Shaping a minibinder for a periplasmic heavy metal sensor

A methionine projected from a helix at the centre of the binding site, offering a long, flexible, nonpolar side chain. It belonged to the target, a periplasmic heavy metal sensor from an Acidobacteriota bacterium. The binder was a 68-residue protein with three helices.

Target sequence: MIAPVAFLTLMLGVAPTLRAQPRTGPPDAPGPRAKREGAVTPAEIQRLFDAYVVMQSQEAVGVGEEQYPRFLTRLRALQDARRRGQVERTRILLELRRLTRDQETPLDEAAIRAQLKALDEAEARAANEIKLARDGLDQVMDPRQQARFRLFEEQMERRKVELLMRARQSTLRQRDRF

Starting binder: MTLAEAYKKLKELHDYLSDKLFNKGEGVSSDDLDELDSLADKVVEKYIEEAKSGSSSSSFSDIFKKFK

The two are predicted to dock like this:
Amino acid sequence: MIAPVAFLTLMLGVAPTLRAQPRTGPPDAPGPRAKREGAVTPAEIQRLFDAYVVMQSQEAVGVGEEQYPRFLTRLRALQDARRRGQVERTRILLELRRLTRDQETPLDEAAIRAQLKALDEAEARAANEIKLARDGLDQVMDPRQQARFRLFEEQMERRKVELLMRARQSTLRQRDRF
Amino acid sequence: MTLAEAYKKLKELHDYLSDKLFNKGEGVSSDDLDELDSLADKVVEKYIEEAKSGSSSSSFSDIFKKFK
């Protein structure tokens, strides 16, 4: 899925390209790739945090040394289930974006309905796989550890939001330079 | 490669990519992210191997403290 990138795009939406601009495009416009390469995607953040969680989880959860290899195996299974679900969901959303992008192209309603159905089915599969992986991880932890892991996950979500805000501010500063 | 070596490489790559993305506003390649995932898997693999061998590499907390 493309993150709430619309939020970053809205920062420039006040000066829409819908002005009757000549087809020659502005010569000083930074390449779309340069601006998009500076934006952090949710998938990139998730891969970074998955690695961070591997490095930090023993201390955060209080997992015993004999327990830890089984914990790590189940943790990676959970991370993999989440990643698979996100990849599949993103692929379908990109296809929906393509199918609805160009008003001059006749709208293919049958293809859109098929992709919406595929999206619903993919989300149900991902939810089931994530639940099974989380149940498997819970099996190697006692209730106190389970609670600590949930609190650790909540802390990671807060850190993700903070880092996205910092990246957005850095991008705004680069654009404010002449 | 030892557990400590794999952990060190994982931490170094993670910190490098985080700096590029969040402090420098630069992109990262899919190859670098694939390597990050591979190193995370290797760390897990090394923990499992050392636990099965019954070695007293149970100093996991010492390794994590060293690199935190």

All structures and binding changes described here were computed predictions, not experimental observations.

At the start, binder helix 1 lay across that methionine, target Met55, and the neighbouring Leu48 and Tyr52. Helix 2 presented aspartates to target Arg47, Arg76 and Arg83, then ran on to target Tyr68, Pro69 and Leu72. Helix 3 sat beside target Gln58 and Tyr68. Each trial made one or more replacements in the binder and was compared with the parent sequence, meaning the best design up to that point.

1. E26P replaced a glutamate in the loop after helix 1 that had no lasting contact with the target. In the prediction, the E26P variant looked like a worse binder than the parent sequence, and it was dropped. Proline grazed target Arg36, while binder Phe22, Val28 and Lys68 lost contacts with target Leu48, Glu44 and Glu59, respectively. Proline restricts the backbone and may have distorted the loop.

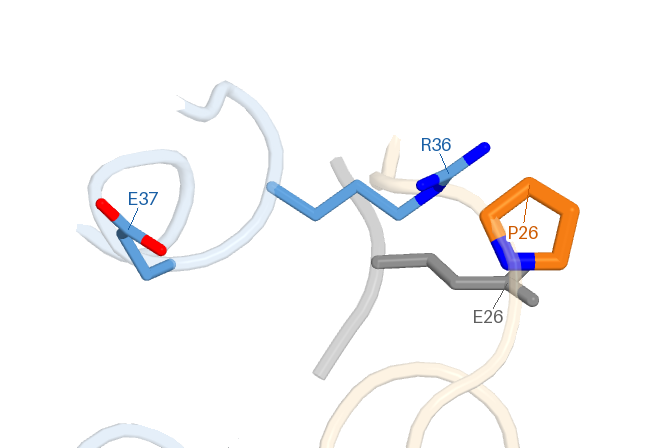
E26P is shown near target Arg36 and Glu37, with the old side chain gray, the new one orange and target residues blue. Each close-up shows one of several predicted models, with close polar atoms joined by dashes; some don't hold up in repeat predictions, and the text doesn't count them.

2. L21A and F60W came together. Leu21 in helix 1 had rested on target Val40 and Leu48, and Phe60 in helix 3 had only brushed target Glu65. Introduced into this binder, the pair was a predicted improvement for binding, and the variant became the parent sequence. The binder shifted, Ala21 kept only target Val40, and Trp60 settled against target Tyr68. Binder Leu33 reached target Leu48 as binder His14 left it. The broader tryptophan ring plausibly added useful packing, but neither replacement was tested alone.

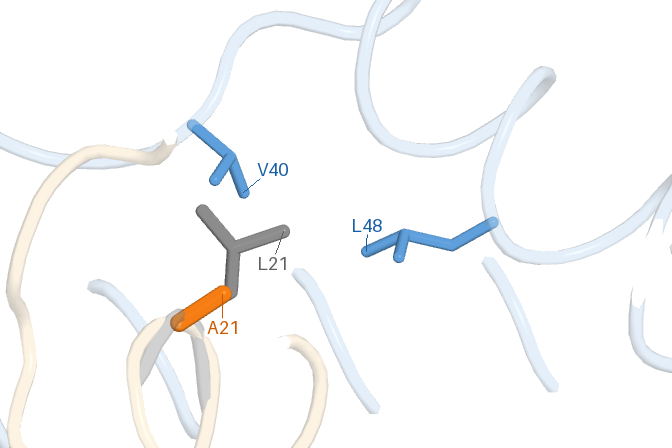
L21A is shown with target Val40 and Leu48, the old binder laid onto the new pose.

3. F67L changed a helix 3 phenylalanine that had no stable target partner. The short version for F67L: likely no change in predicted binding, so the parent sequence stayed. Leucine found no partner either, which suggested a position outside the interface, although binder Lys68 regained its salt bridge to target Glu59.

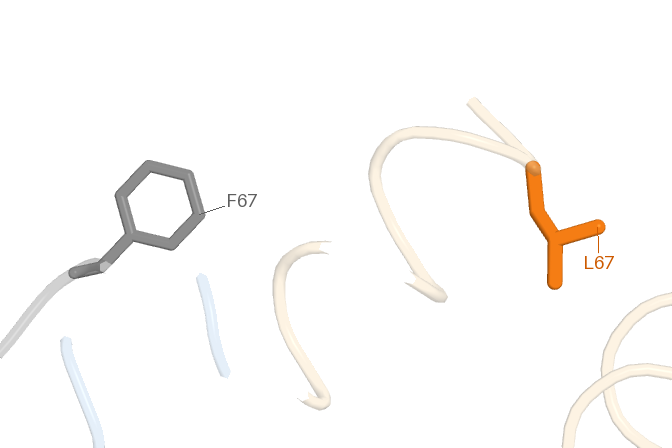
F67L is shown with the old binder laid onto the new pose and no target residue near enough to draw.

4. Y7F, F22W and N23S all fell in helix 1. Tyr7 had packed against target Met55 and hydrogen-bonded to its backbone, Phe22 had contacted target Ile45, Leu48 and Leu163, and Asn23 had skimmed target Arg166 and Ser170. As modelled, this variant looked like a far worse binder than the parent sequence, and it was discarded. The pose moved, Phe7 kept the packing without the hydrogen bond, and Ser23 held no contact. Trp22 retained target Leu163 but traded Ile45 and Leu48 for Phe49. An oversized ring or the missing hydroxyl could have contributed.

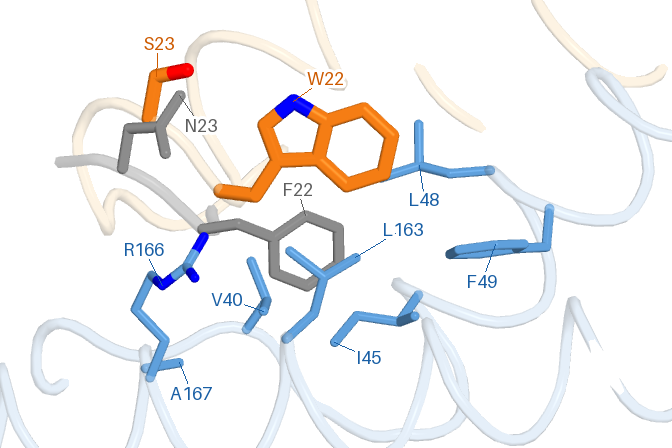
F22W and N23S are shown with target Val40, Ile45, Leu48, Phe49, Leu163, Arg166 and Ala167.

5. I48V shortened a helix 2 isoleucine that lay in light contact with target Pro69 and Thr73. In this binder, I48V was a computed improvement for binding, and it was carried forward. Valine packed more fully against target Pro69. It is branched like isoleucine but one carbon smaller, which perhaps allowed a closer fit to the proline ring.

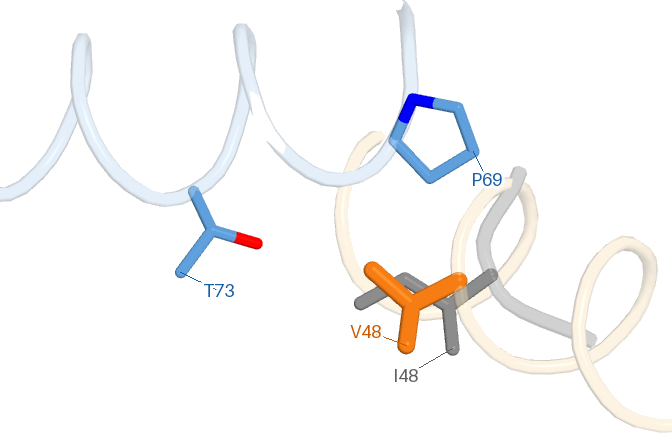
I48V is shown with target Pro69 and Thr73.

6. This trial combined E26R in the loop with Y47R and A51F in helix 2. Glu26 had grazed target Gly38 and Val40, Tyr47 had leaned on target Tyr68 and Leu72, and binder Ala51 had met target Pro69. The short version for the trio: likely much worse binding, by prediction, so it was not kept. Arg26 brushed target Val40, and Phe51 stayed on Pro69. The binder's new Arg47 contacted target Tyr68, Pro69 and Leu72, made a salt bridge with target Glu65 and hydrogen-bonded to its backbone. These richer contacts did not explain the loss.

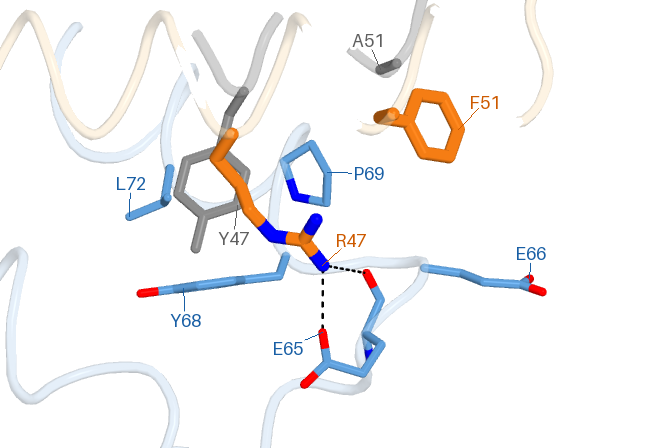
Y47R and A51F are shown with target Glu65, Glu66, Tyr68, Pro69 and Leu72, the old binder laid onto the new pose.

7. K24E in helix 1 accompanied L36R and D37N in helix 2. Lys24 had made a backbone hydrogen bond with target Gln174, and Leu36 had covered target Leu48 and Ala51. Asp37 had formed a backbone hydrogen bond with target Arg76 and a salt bridge with Arg83. The variant was predicted to be a far worse binder than the parent sequence and was rejected. It could not be placed reliably on the target, so its contacts were unknown. Putting a charge on a nonpolar patch and removing an acid beside arginines were both plausible costs.

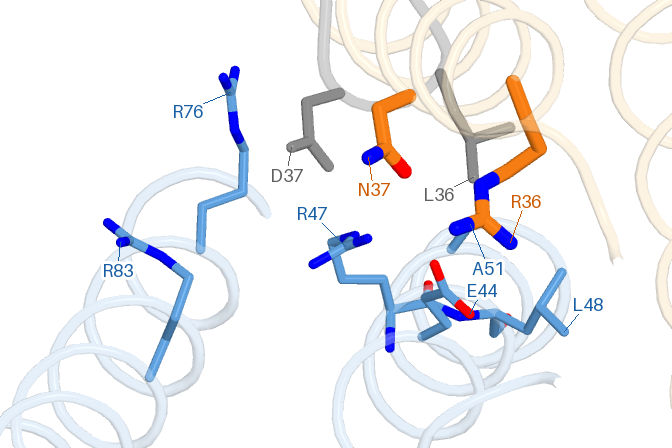
L36R and D37N are shown with target Glu44, Arg47, Leu48, Ala51, Arg76 and Arg83.

8. H14Y, A40V and F64R placed one replacement in each helix. His14 had rested on target Tyr52 and Met55, Ala40 had just reached target Val54 and Arg76, and Phe64 had lain against target Gln58 and Tyr68. Introduced together, they were an expected improvement for binding, and all entered the parent sequence. Tyr14 added target Leu48, binder Val40 fitted against target Ala51, Val54 and Arg76, and Arg64 switched to a salt bridge with target Glu59. Binder Gly25 gained a backbone hydrogen bond with target Val40, while binder Tyr7 lost its bond to Met55. Fuller packing and charge pairing probably helped, in unknown shares.

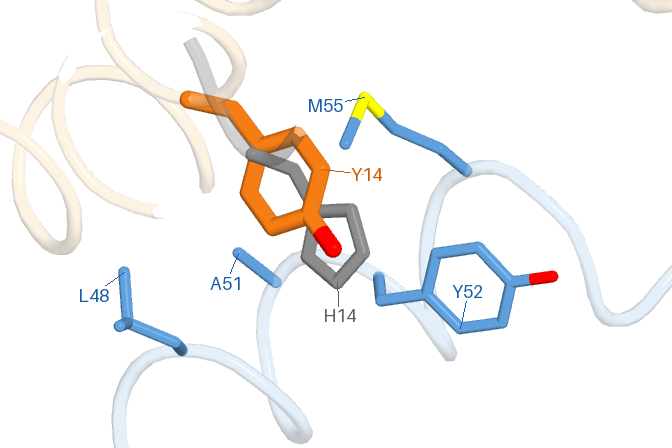
H14Y is shown with target Leu48, Ala51, Tyr52 and Met55.

9. S30E replaced a serine early in helix 2 that lightly touched target Arg47. The short version for S30E: likely no change in modelled binding, and it was not adopted. Glutamate also only grazed the arginine, so a nearby opposite charge did not guarantee a salt bridge.

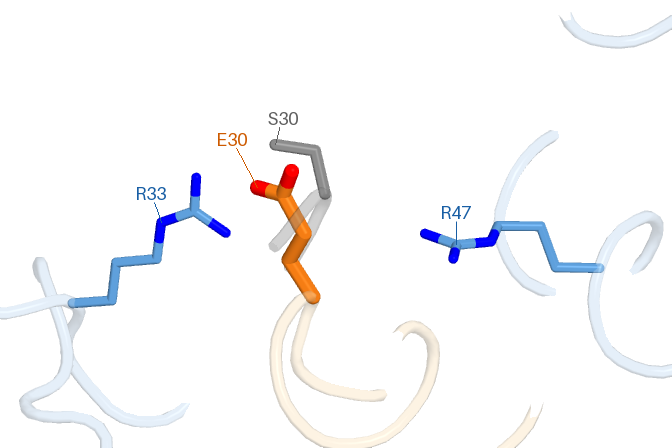
S30E is shown with target Arg33 and Arg47.

10. N23I changed a helix 1 asparagine that by now had no persistent target contact. In the prediction, the N23I variant looked like neither a better nor a worse binder than the parent sequence, which was retained. Isoleucine made no lasting contact either, so its nonpolar surface apparently went unused.

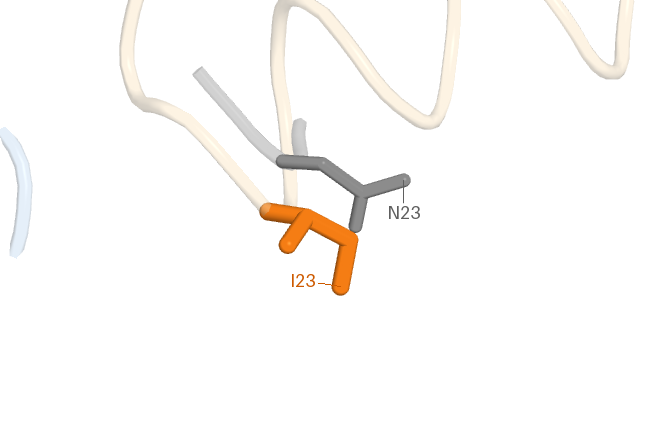
N23I is shown with no target residue close enough to draw.

11. L17F enlarged a helix 1 leucine that sat against target Leu48. Introduced into this binder, L17F was a neutral change for computed binding and was left behind. The ring only skimmed target Leu48, and binder Leu36 lost its contact there. Extra bulk seemed to buy no extra packing.

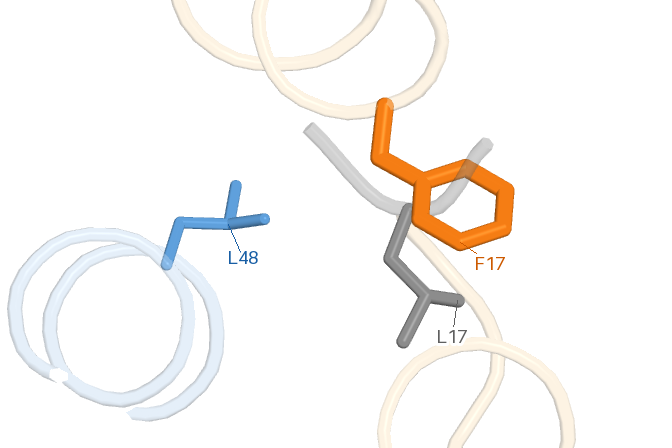
L17F is shown with target Leu48.

12. K46L and E50D in helix 2 came with S61A in helix 3. Lys46 and Glu50 had no regular target partners, and Ser61 had brushed target Gln58 and Glu65. The short version for this set: no expected change in binding, and no new parent sequence. The new residues were equally peripheral, which probably explained the tolerance, although binder Arg64 lost its packing against target Glu59.

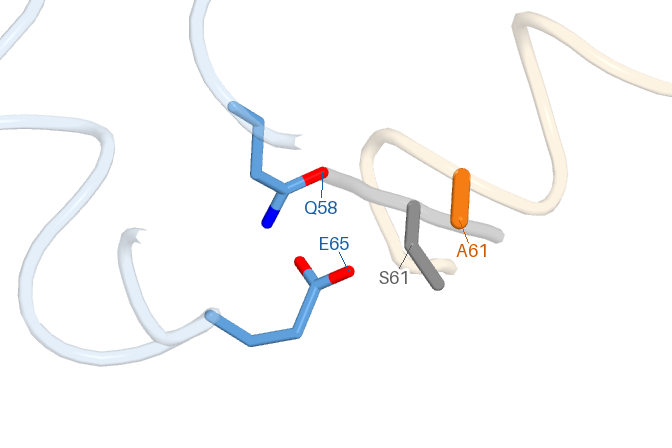
S61A is shown with target Gln58 and Glu65.

13. D34K was paired with D62E. Asp34 in helix 2 had formed a salt bridge with target Arg47, whereas Asp62 in helix 3 had no settled contact. As computed, the variant looked like a worse binder than the parent sequence, and it was dropped. Lys34 merely grazed the arginine, and Glu62 stayed unengaged. Binder Asp37 picked up a bridge to target Arg47, but binder Leu33 left target Leu48. The charge reversal was the likelier cause, since it brought like charges together.

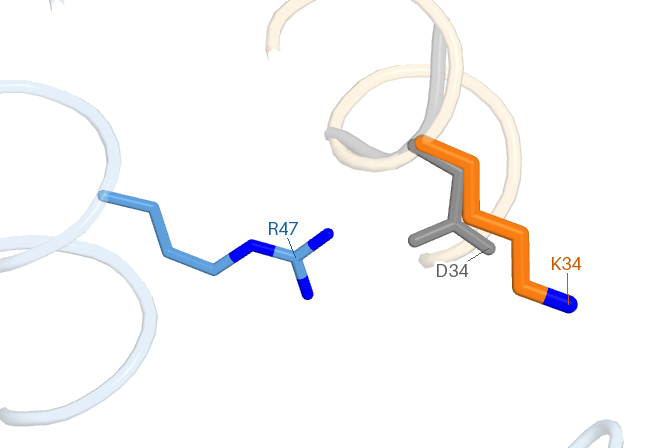
D34K is shown with target Arg47, the old binder laid onto the new pose.

14. D31V replaced a helix 2 aspartate in marginal contact with target Ala34. In this binder, D31V was a neutral change for predicted binding and was not kept. Valine touched the alanine just as lightly. This acid had no salt bridge to the target, which may have made it dispensable.

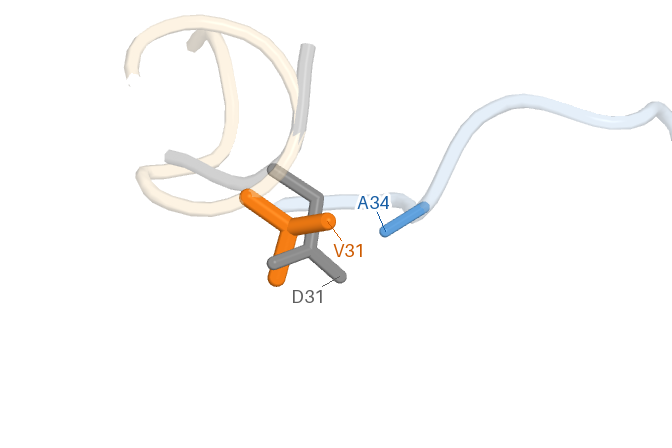
D31V is shown with target Ala34.

15. K42I and A51H both lay in helix 2, where Lys42 had no consistent contact and binder Ala51 rested on target Pro69. The short version for the pair: likely no change in computed binding, so the parent sequence stood. Ile42 remained unengaged, and His51 kept the proline contact, suggesting room for a larger side chain but no reward for it.

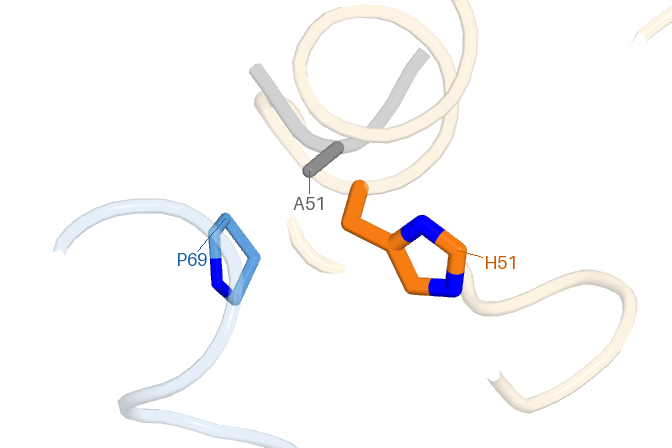
A51H is shown with target Pro69.

16. D34K and A51H were next combined, replacing the aspartate bridged to target Arg47 and the alanine on target Pro69. The modelled variant looked like a worse binder than the parent sequence and was set aside. The binder shifted, His51 stayed on the proline, and Lys34 scarcely reached the arginine, which again paired with binder Asp37. Because A51H had been tolerated in trial 15 and both D34K variants had fared worse, the evidence pointed to the charge reversal.

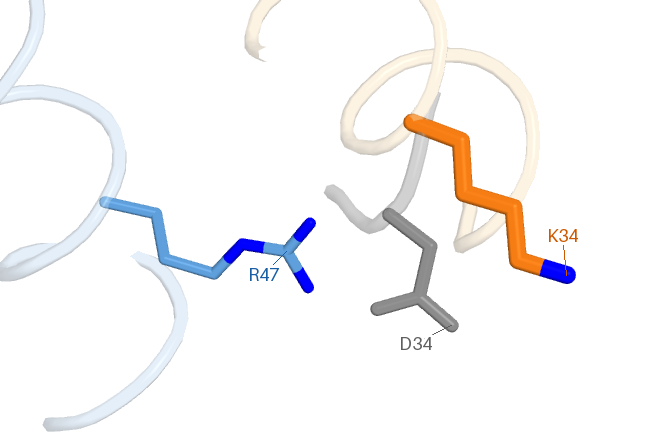
D34K is shown beside target Arg47.

17. L13F in helix 1 came with D41L in helix 2. Leu13 had grazed target Arg33, and Asp41 had formed a salt bridge with target Arg76. Introduced into this binder, the pair was a large predicted setback for binding and was discarded. Phe13 held no contact, and Leu41 only brushed target Arg76. The binder's loop also lost hydrogen bonds to target Val40 and Glu44, although others formed with target Ser170 and Thr171. The missing salt bridge was a likely cause, but D41L was not tested alone.

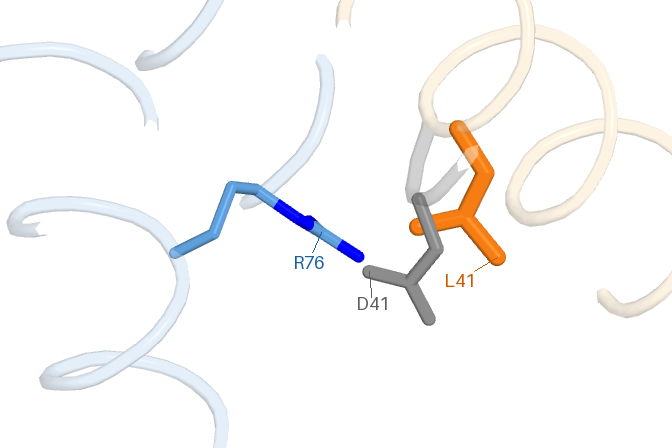
D41L is shown with target Arg76.

The best design overall came from trial 8 and carried H14Y, L21A, A40V, I48V, F60W and F64R. It was predicted to bind far better than the starting binder, and its interface was modelled with confidence.

Final binder: MTLAEAYKKLKELYDYLSDKAFNKGEGVSSDDLDELDSLVDKVVEKYVEEAKSGSSSSSWSDIRKKFK

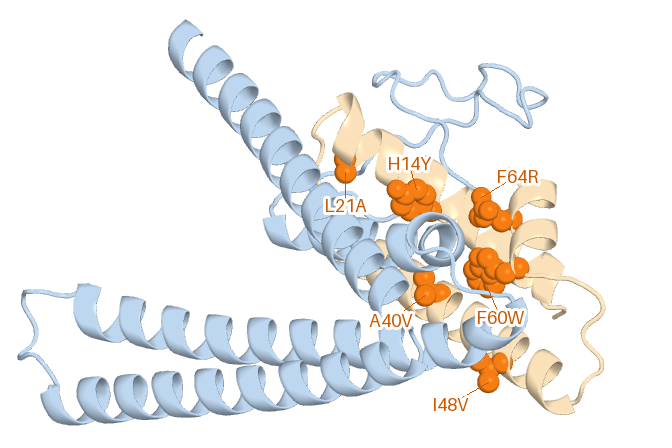
The final complex is shown with the target pale blue, the binder pale orange and the side chains that differ from the start as orange spheres.

The predictions favored nonpolar and aromatic cover over the middle of the site. Binder Tyr7, Leu10 and Tyr14 surrounded target Met55, while Tyr14, Leu17, Phe22, Leu33 and Leu36 enclosed target Leu48. The favored design had valines at binder positions 40, 44 and 48, and aromatic rings at 47 and 60 against target Tyr68 and Leu72. Of the retained replacements, only I48V, facing target Pro69, was shown to help the prediction by itself.

Around that core, the predictions favored complementary charges: acids at binder positions 34, 37 and 41 facing target Arg47, Arg76 and Arg83, and an arginine at 64 facing target Glu59. They argued against proline at binder position 26 and lysine at 34. With less certainty, because the replacements came in groups, they also argued against removing the acids at 37 and 41, placing arginine at 36 or 47, and enlarging Phe22 to tryptophan.